The target is bacterial ATPase P, possibly a single domain of it.

Target sequence: MIRIDIPGYRTLNLQHLVLDYNGTLACDGQLISELIPPLRQLADNLTLHVITADTHGSAAQQLAAVSARLEVLEPNNQDVGKQRFIHQLGHDNCAAIGNGYNDHLMLRDAALGLAVIGPEAAATIALNAADTVCLSCYEALELLLRPTRLIATLRR

Starting minibinder: MSLEEQIARLLEELAREGGRRKARSFASLAERSGGDPERLRIIISALRAMVEKYRRRRRDGDEDEDDDDFYRRKRRRQ

Structure prediction before any mutation:
């Protein structure tokens, strides 16, 4: 668990980190390898959940060095599917990272939603739904590891 | 107008359009970017889109605050 006390905003008691694979952890289907070290550090204190459409194990193979749970979602209504998933985990104990249209409900409902404006751009609806914005997934992971900047952004 | 000045104007405009919290998020992002022109241009592009989104919400008289209570509760949980 990661506890973050944000004065005037809320205390976060994070037990889960939920990330989309494509567009967030991966670029063109390939895991962004520089994310492996911060993911491994976060896995010491959070249960990592990676949402993927790939049932053939490509994401699992590329994430072999990271202790993460893979969640395969049906292709239809992915925005609702992601929302339902974090509610099943206990959305008040989740951080979520995303960038696309299908992430906006998950980002809005999570205790901490982080939107990434990466090389694949980000949907405006996801940027609006998130609590903070980042220019990379690496930065989003670093905010969770060293939350001083996050606290400064969100505090009153 | 410099990139920093464009960001400052867009942040002010976003705040005026009811996006004060979102403007703080983008201000923090701009500070973390360390003056990198490529990053600042990305931030400007995103800010312009956000200003337009907030203007549209106000112009339409949008009662799509169906989750505004949820967002306020999210902020008040301690």
């Amino acid at each position: 668990m990661i506890r973050i006390d944000i004065p005037g905003y809320r205390t976060l008691n994070l037990q889960h980190l939920v990330l989309d694979y494509n567009g967030t952890l991966a670029c063109d289907g390939q895991l962004i390898s520089e994310l492996i070290p911060p993911l491994r550090q976060l896995a010491d204190n959070l249960t990592l959940h990676v949402i993927t459409a790939d049932t053939h194990g490509s994401a699992a193979q590329q994430l072999a060095a990271v202790s993460a749970r893979l969640e395969v979602l049906e292709p239809n209504n992915q925005d609702v599917g992601k929302q339902r998933f974090i509610h099943q985990l206990g959305h008040d104990n989740c951080a979520a990272i995303g960038n696309g249209y299908n992430d906006h409900l998950m980002l809005r409902d999570a205790a901490l939603g982080l939107a990434v404006i990466g090389p694949e751009a980000a949907a405006t609806i996801a940027l609006n739904a998130a609590d903070t914005v980042c220019l990379s997934c690496y930065e989003a992971l670093e905010l969770l590891l060293r939350p001083t900047r996050l606290i400064a952004t969100l505090r009153r | 107008m410099s990139l920093e000045e464009q960001i400052a104007r867009l942040l002010e405009e976003l705040a005026r359009e009811g996006g004060r919290r979102k403007a703080r998020s983008f201000a923090s992002l701009a500070e973390r970017s360390g003056g990198d022109p490529e990053r600042l241009r990305i931030i400007i592009s995103a800010l312009r889109a956000m200003v337009e989104k907030y203007r549209r919400r106000r112009r339409d008289g949008d009662e799509d605050e169906d989750d505004d209570d949820f967002y306020r509760r999210k902020r008040r949980r301690q």

All structures and binding effects described here are computed predictions, not experimental measurements.

## Variant 1: K53W

The starting design is the first reference. Its Lys53, on helix 3, rests against the target's Thr124 and Asn128. With tryptophan there, the variant is more likely to bind, by the model, and becomes the reference. Trp53 keeps both neighbours and also reaches Ile125. A broad, rigid ring probably covers this part of the target helix better than a flexible, charged chain.

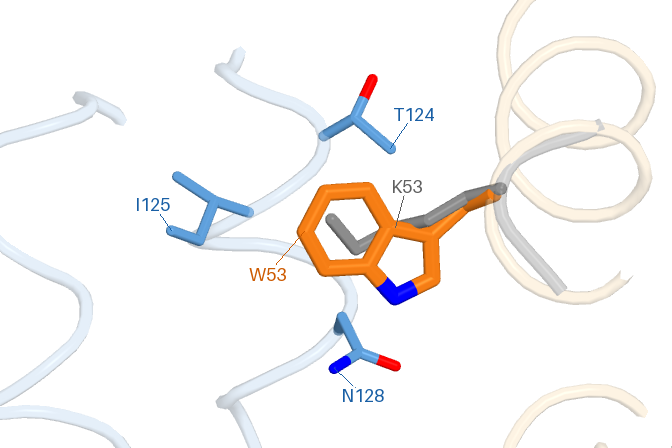
K53W beside the target's Thr124, Ile125 and Asn128, with the old side chain gray, the new one orange and target residues blue. Here and below, any dashes link polar atoms that lie close in one sampled model; the description keeps to bonds found in a majority of the models.

## Variant 2: L29Q

Leu29, on binder helix 2, lies against the target's Val133, Cys134 and Leu135. The model rates the glutamine variant less likely to bind, so leucine stays. Gln29 still touches Cys134 and Leu135 and hydrogen bonds to the Val133 backbone, while the binder's Arg32 loses its own bond to that backbone. A polar amide seems a poor trade on this largely nonpolar patch.

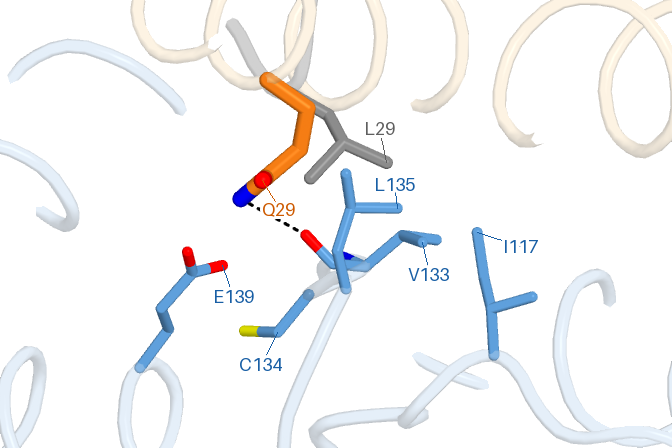
L29Q with the target's Ile117, Val133, Cys134, Leu135 and Glu139.

## Variant 3: I43L

Here leucine replaces Ile43, which meets the target's Leu135 from helix 3. The result is much less likely to bind, by the model, and is dropped. Leu43 has no lasting contact with the target. The two residues are isomers that branch at different carbons, so the fit against Leu135 presumably depends on shape as well as hydrophobicity.

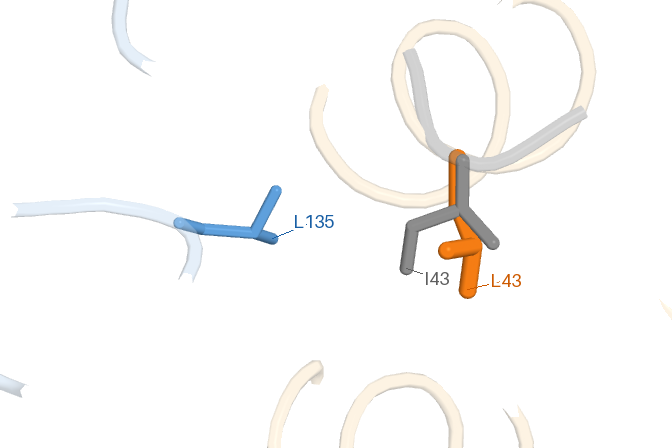
I43L near the target's Leu135.

## Variant 4: D68E/K74E

Both positions are on binder helix 4. Asp68 forms a salt bridge with the target's Arg156. Lys74 forms one with Asp131 and hydrogen bonds to Arg10 and the backbone of Arg108 and Ala110. By the model, the pair leaves the likelihood of binding about unchanged, and the reference stands. Neither glutamate engages the target consistently, and the contacts do not explain why those losses cost so little.

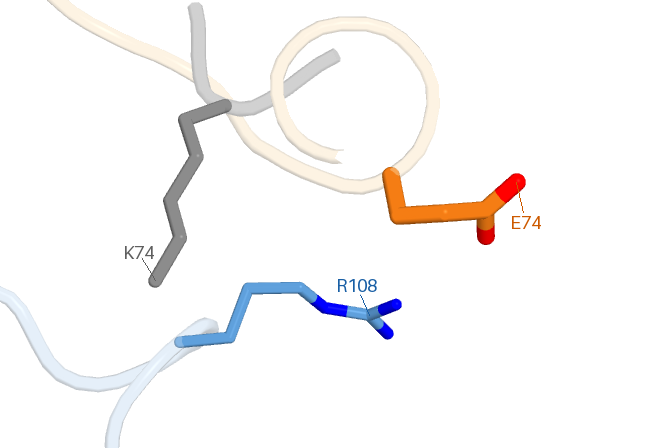
K74E near the target's Arg108, with the old binder overlaid on the new pose.

## Variant 5: R76K

Arg76, also on helix 4, has no persistent target contact. With lysine, the variant is about as likely to bind in the model, and it is not kept. Lys76 stays off the target too, so a swap that preserves the charge probably has little to affect.

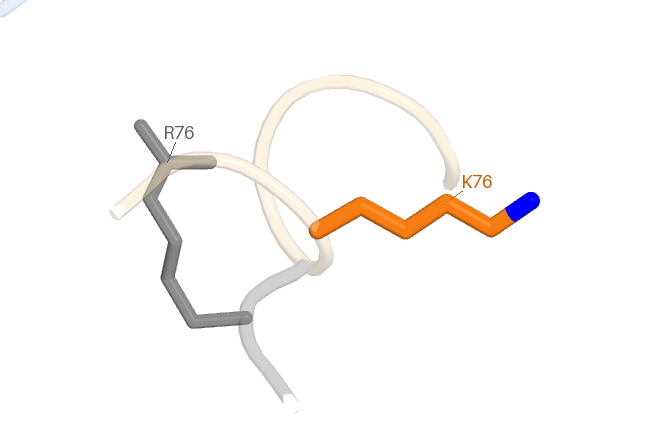
R76K with the old binder overlaid on the new pose and no target residue close enough to draw.

## Variant 6: R24A/R39F

Arg24, on helix 2, hydrogen bonds to the backbone of the target's Thr153, while Arg39, on helix 3, leans on Leu135. The double substitution is far less likely to bind, by the model, and is set aside. The complex can no longer be placed with confidence, so new contacts cannot be read. Losing either arginine, or both, could be responsible.

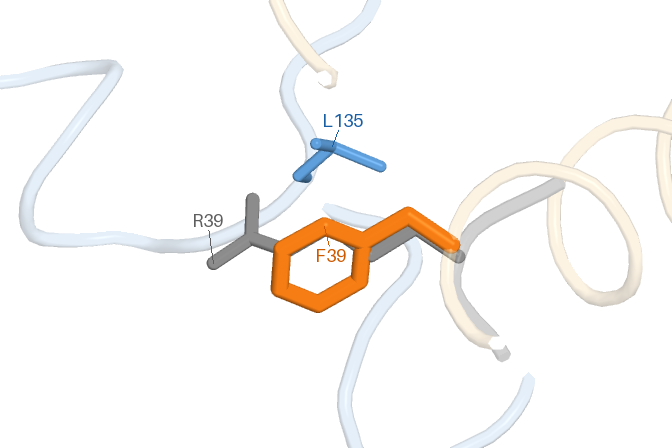
R39F and the target's Leu135.

## Variant 7: K74R

Arginine replaces the binder's Lys74, which pairs with the target's Asp131 and bonds to the backbone around Arg108. The model finds binding neither more nor less likely, and lysine remains. Arg74 keeps the salt bridge and the bonds to Arg108 and Ala110, and adds Ala111. It also brings its positive charge close to the target's Arg10, which may cancel the gain.

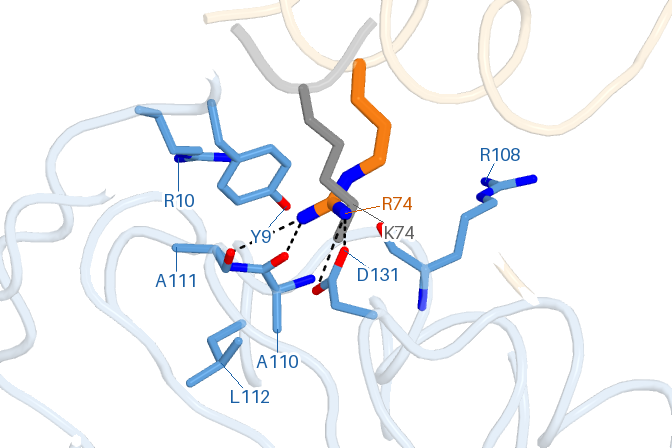
K74R among the target's Tyr9, Arg10, Arg108, Ala110, Ala111, Leu112 and Asp131.

## Variant 8: L29G

Glycine removes the side chain with which the binder's Leu29 covers the target's Val133, Cys134 and Leu135. This variant is much less likely to bind, by the model, and is discarded. Gly29 only grazes Leu135 and Glu139, and the binder's Arg39 loses Leu135. Together with L29Q, this suggests that the site needs nonpolar bulk. Glycine may also loosen the helix.

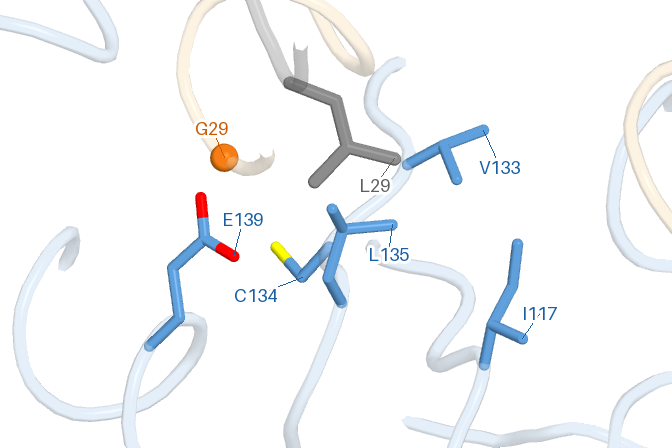
L29G with the target's Ile117, Val133, Cys134, Leu135 and Glu139.

## Variant 9: D68E

The binder's Asp68, the salt bridge partner of the target's Arg156, now becomes glutamate on its own. The modelled likelihood of binding hardly moves, and the reference is unchanged. Glu68 makes the same salt bridge, so the position apparently accommodates either length of acid.

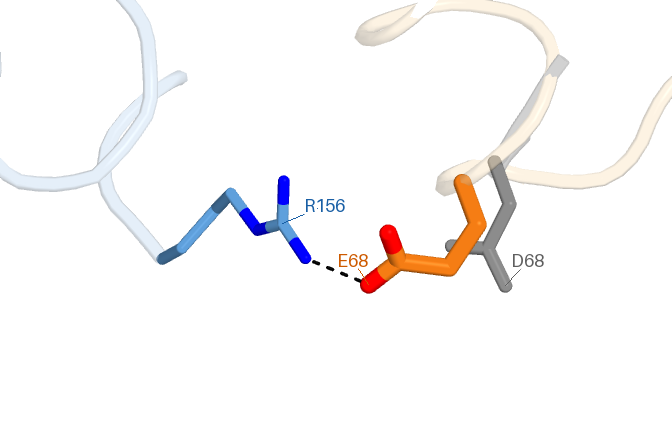
D68E beside the target's Arg156.

## Variant 10: R39Y/I43V

Arg39 and Ile43 sit a turn apart on binder helix 3, both against the target's Leu135. The model makes this variant far less likely to bind, and both original residues stay. Tyr39 still contacts Leu135, but the shorter Val43 scarcely reaches it. Poorer coverage would fit the I43L result, although the loss of arginine may matter too.

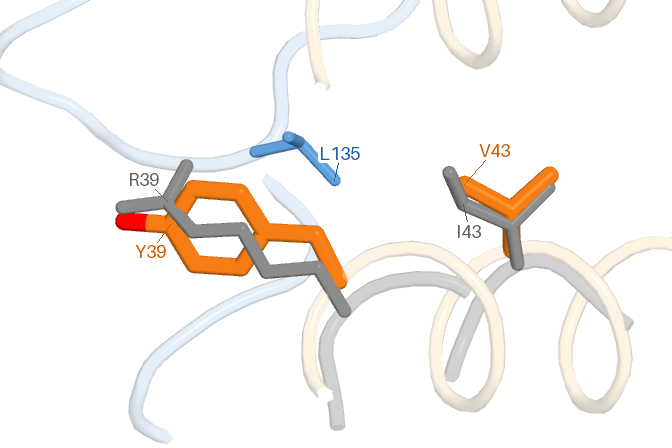
R39Y/I43V around the target's Leu135.

## Variant 11: F26W

Phe26, on binder helix 2, sits against the target's Ile117 and Val133. With tryptophan, the design is less likely to bind, by the model, so phenylalanine is retained. Trp26 keeps those contacts and adds Leu127, but the binder's Lys22 loses its bond to the Leu127 backbone. The larger ring may crowd a spot that is already well filled.

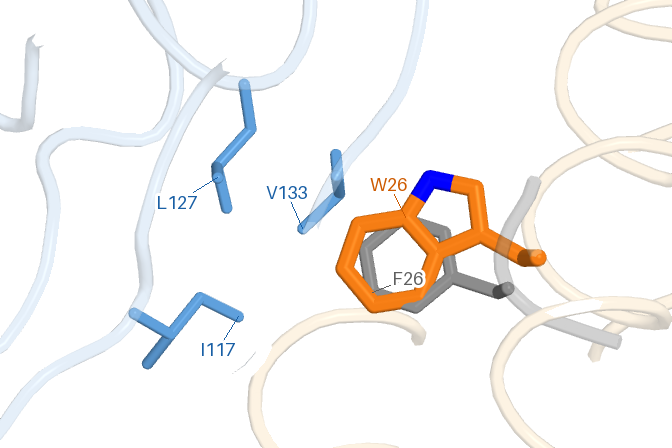
F26W with the target's Ile117, Leu127 and Val133.

## Variant 12: S25N/Y54R

Ser25, on helix 2, hydrogen bonds to the backbone of the target's Asp131, and Tyr54, on helix 3, bonds to Asn128. This variant is much more likely to bind, by the model, and becomes the reference, with Trp53 carried along.

Asn25 lies against Thr132 and Val133 and bonds to the Val133 backbone, while Arg54 preserves the bond to Asn128. The binder's Lys22 also regains a bond to the Asn128 backbone. An amide is well suited to pairing with an exposed strand edge, which may help here, but neither substitution is tested alone and the credit cannot be divided.

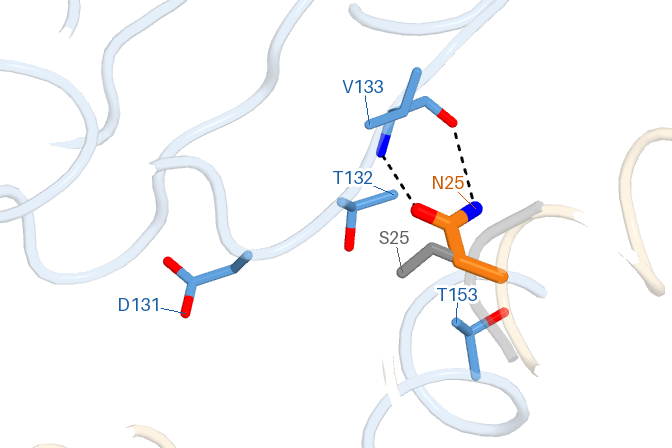
S25N with the target's Asp131, Thr132, Val133 and Thr153.

## Variant 13: S28L

In the current reference, Ser28 on helix 2 only brushes the target's Arg149 and Thr153. Leucine makes the variant more likely to bind, by the model, and this design takes over as the reference. Leu28 settles against Thr153, as does the binder's Asn25, and its Arg21 gains bonds to the backbone of Thr153 and Arg155. The larger side chain probably fills a gap and steadies the helix against the target's C-terminal end.

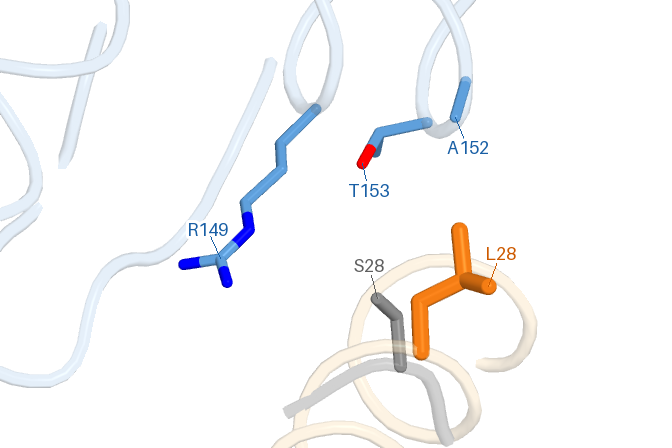
S28L with the target's Arg149, Ala152 and Thr153.

## Variant 14: Y71A

Tyr71, on binder helix 4, contacts the target's Tyr9, Leu154 and Arg156 and hydrogen bonds to the Leu154 backbone. In the model, the alanine variant is less likely to bind, and it is not kept. Ala71 touches only Tyr9, and the binder's Arg21 loses its bonds to Thr153 and Arg155. The tyrosine seems to supply both a broad surface and a polar link to the target's tail.

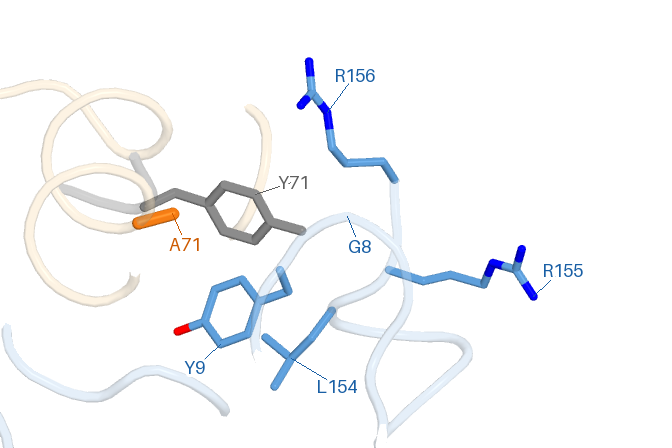
Y71A with the target's Gly8, Tyr9, Leu154, Arg155 and Arg156.

## Variant 15: A49G/F70W

Ala49, on helix 3, makes glancing contact with the target's Thr124, and Phe70, on helix 4, rests on Arg108. The pair is about as likely to bind as the reference, by the model, so neither is adopted. Gly49 remains marginal. Trp70 lies against Asp131 and hydrogen bonds to it, but the binder's Lys74 no longer nestles against that residue and its Trp53 loses Ile125. Gains and losses may simply balance.

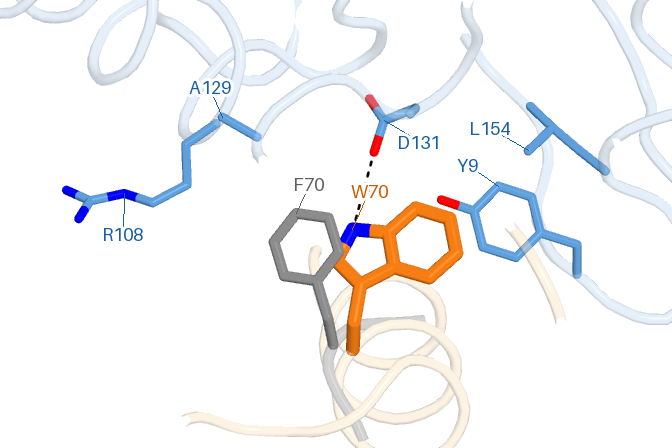
F70W with the target's Tyr9, Arg108, Ala129, Asp131 and Leu154.

## Variant 16: K74F

The binder's Lys74 now lies against the target's Tyr9, alongside its salt bridge to Asp131 and its bonds to Arg10, Arg108 and Ala110. Phenylalanine leaves the design less likely to bind, by the model, and lysine stays. Phe74 finds no stable contact, the binder shifts, and its Arg21 and Trp53 lose contacts too. Since K74E was tolerated in variant 4, lost charge alone is an incomplete explanation. The shift or the changed reference may matter.

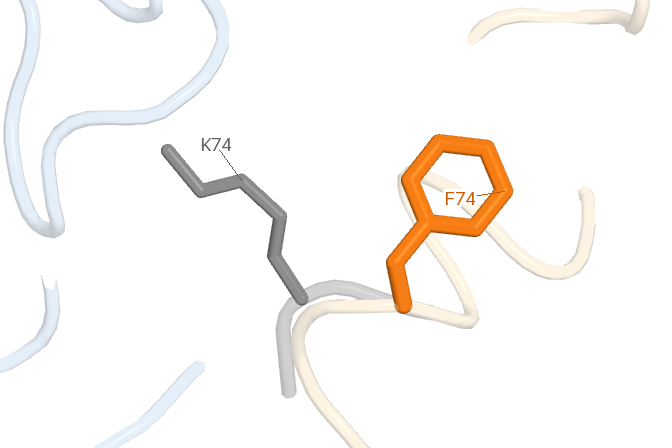
K74F with the old binder overlaid on the new pose and no target residue close enough to draw.

## Variant 17: L28I/K74H

These substitutions replace the binder's Leu28, which covers the target's Thr153, and Lys74, which links Asp131 to the backbone around Arg108. The model judges the variant less likely to bind, and the reference holds. Ile28 still meets Thr153. His74 touches Arg108 and Asp109 and bonds to the Arg108 backbone, but lacks the salt bridge. The contacts change more at position 74, though either substitution could be the cause.

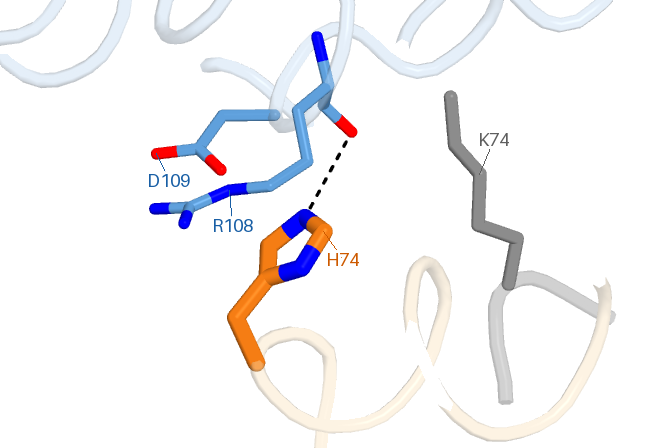
K74H with the target's Arg108 and Asp109, the old binder overlaid on the new pose.

## Variant 18: W53Y

Tyrosine replaces the binder's Trp53, which spans the target's Thr124, Ile125 and Asn128. By the model, this variant is less likely to bind, so tryptophan stays. Tyr53 touches the same residues, leaving no obvious local explanation. Its smaller ring may cover them less fully, and farther off the binder's Arg21 loses its backbone bonds to Thr153, Leu154 and Arg155.

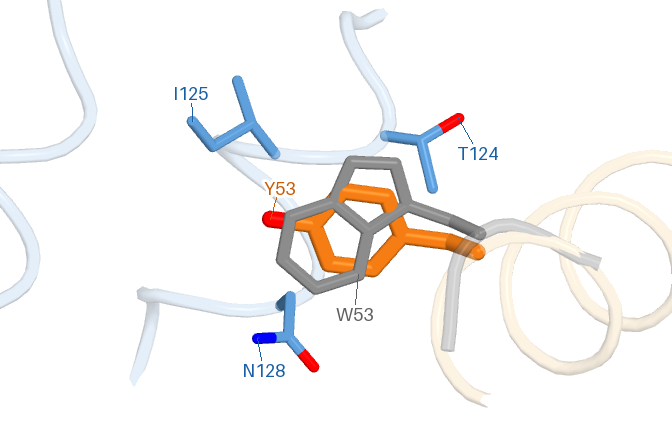
W53Y with the target's Thr124, Ile125 and Asn128.

## What the target wants

The best design is variant 13, carrying S25N/S28L/K53W/Y54R. By the model it is much more likely to bind than the starting design, and its interface is predicted with confidence.

Final sequence: MSLEEQIARLLEELAREGGRRKARNFALLAERSGGDPERLRIIISALRAMVEWRRRRRRDGDEDEDDDDFYRRKRRRQ

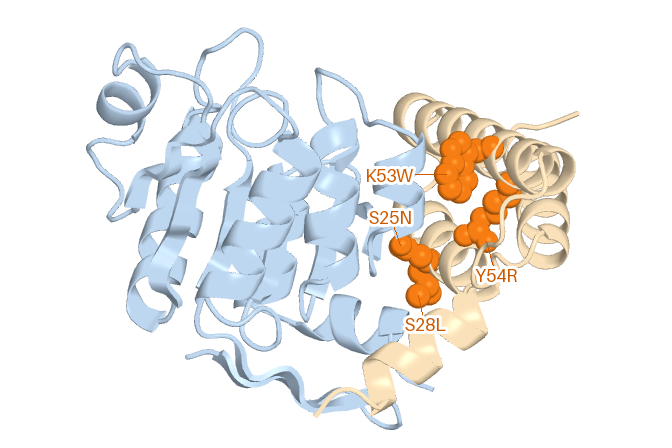
The final complex, with the target pale blue, the binder pale orange and side chains that differ from the start as orange spheres.

The predictions favor closely fitted nonpolar side chains around the target's Val133 and Leu135: phenylalanine at binder position 26, leucine at 29 and isoleucine at 43. They also favor tryptophan at 53 over the target's Thr124, Ile125 and Asn128, leucine at 28 against Thr153, and tyrosine at 71 against Tyr9 and the target's tail.

Around those contacts, the favored design offers hydrogen bond donors to exposed target backbone through Arg21, Lys22, Arg24 and Asn25. The binder's Asn25 and Arg54, which bonds to the target's Asn128, are supported only as a pair. Arg24 and Arg39 are worth keeping, though neither is tested alone. At 74, lysine is the safe choice and arginine does about as well, while positions 68 and 76 accept conservative swaps.

The predictions argue against a polar or missing side chain at 29, a reshaped one at 43, a larger ring at 26, a smaller ring at 53, alanine at 71 and phenylalanine at 74. Added bulk is favored where there appears to be room for it, and an extra contact alone does not make a design more likely to bind in the model.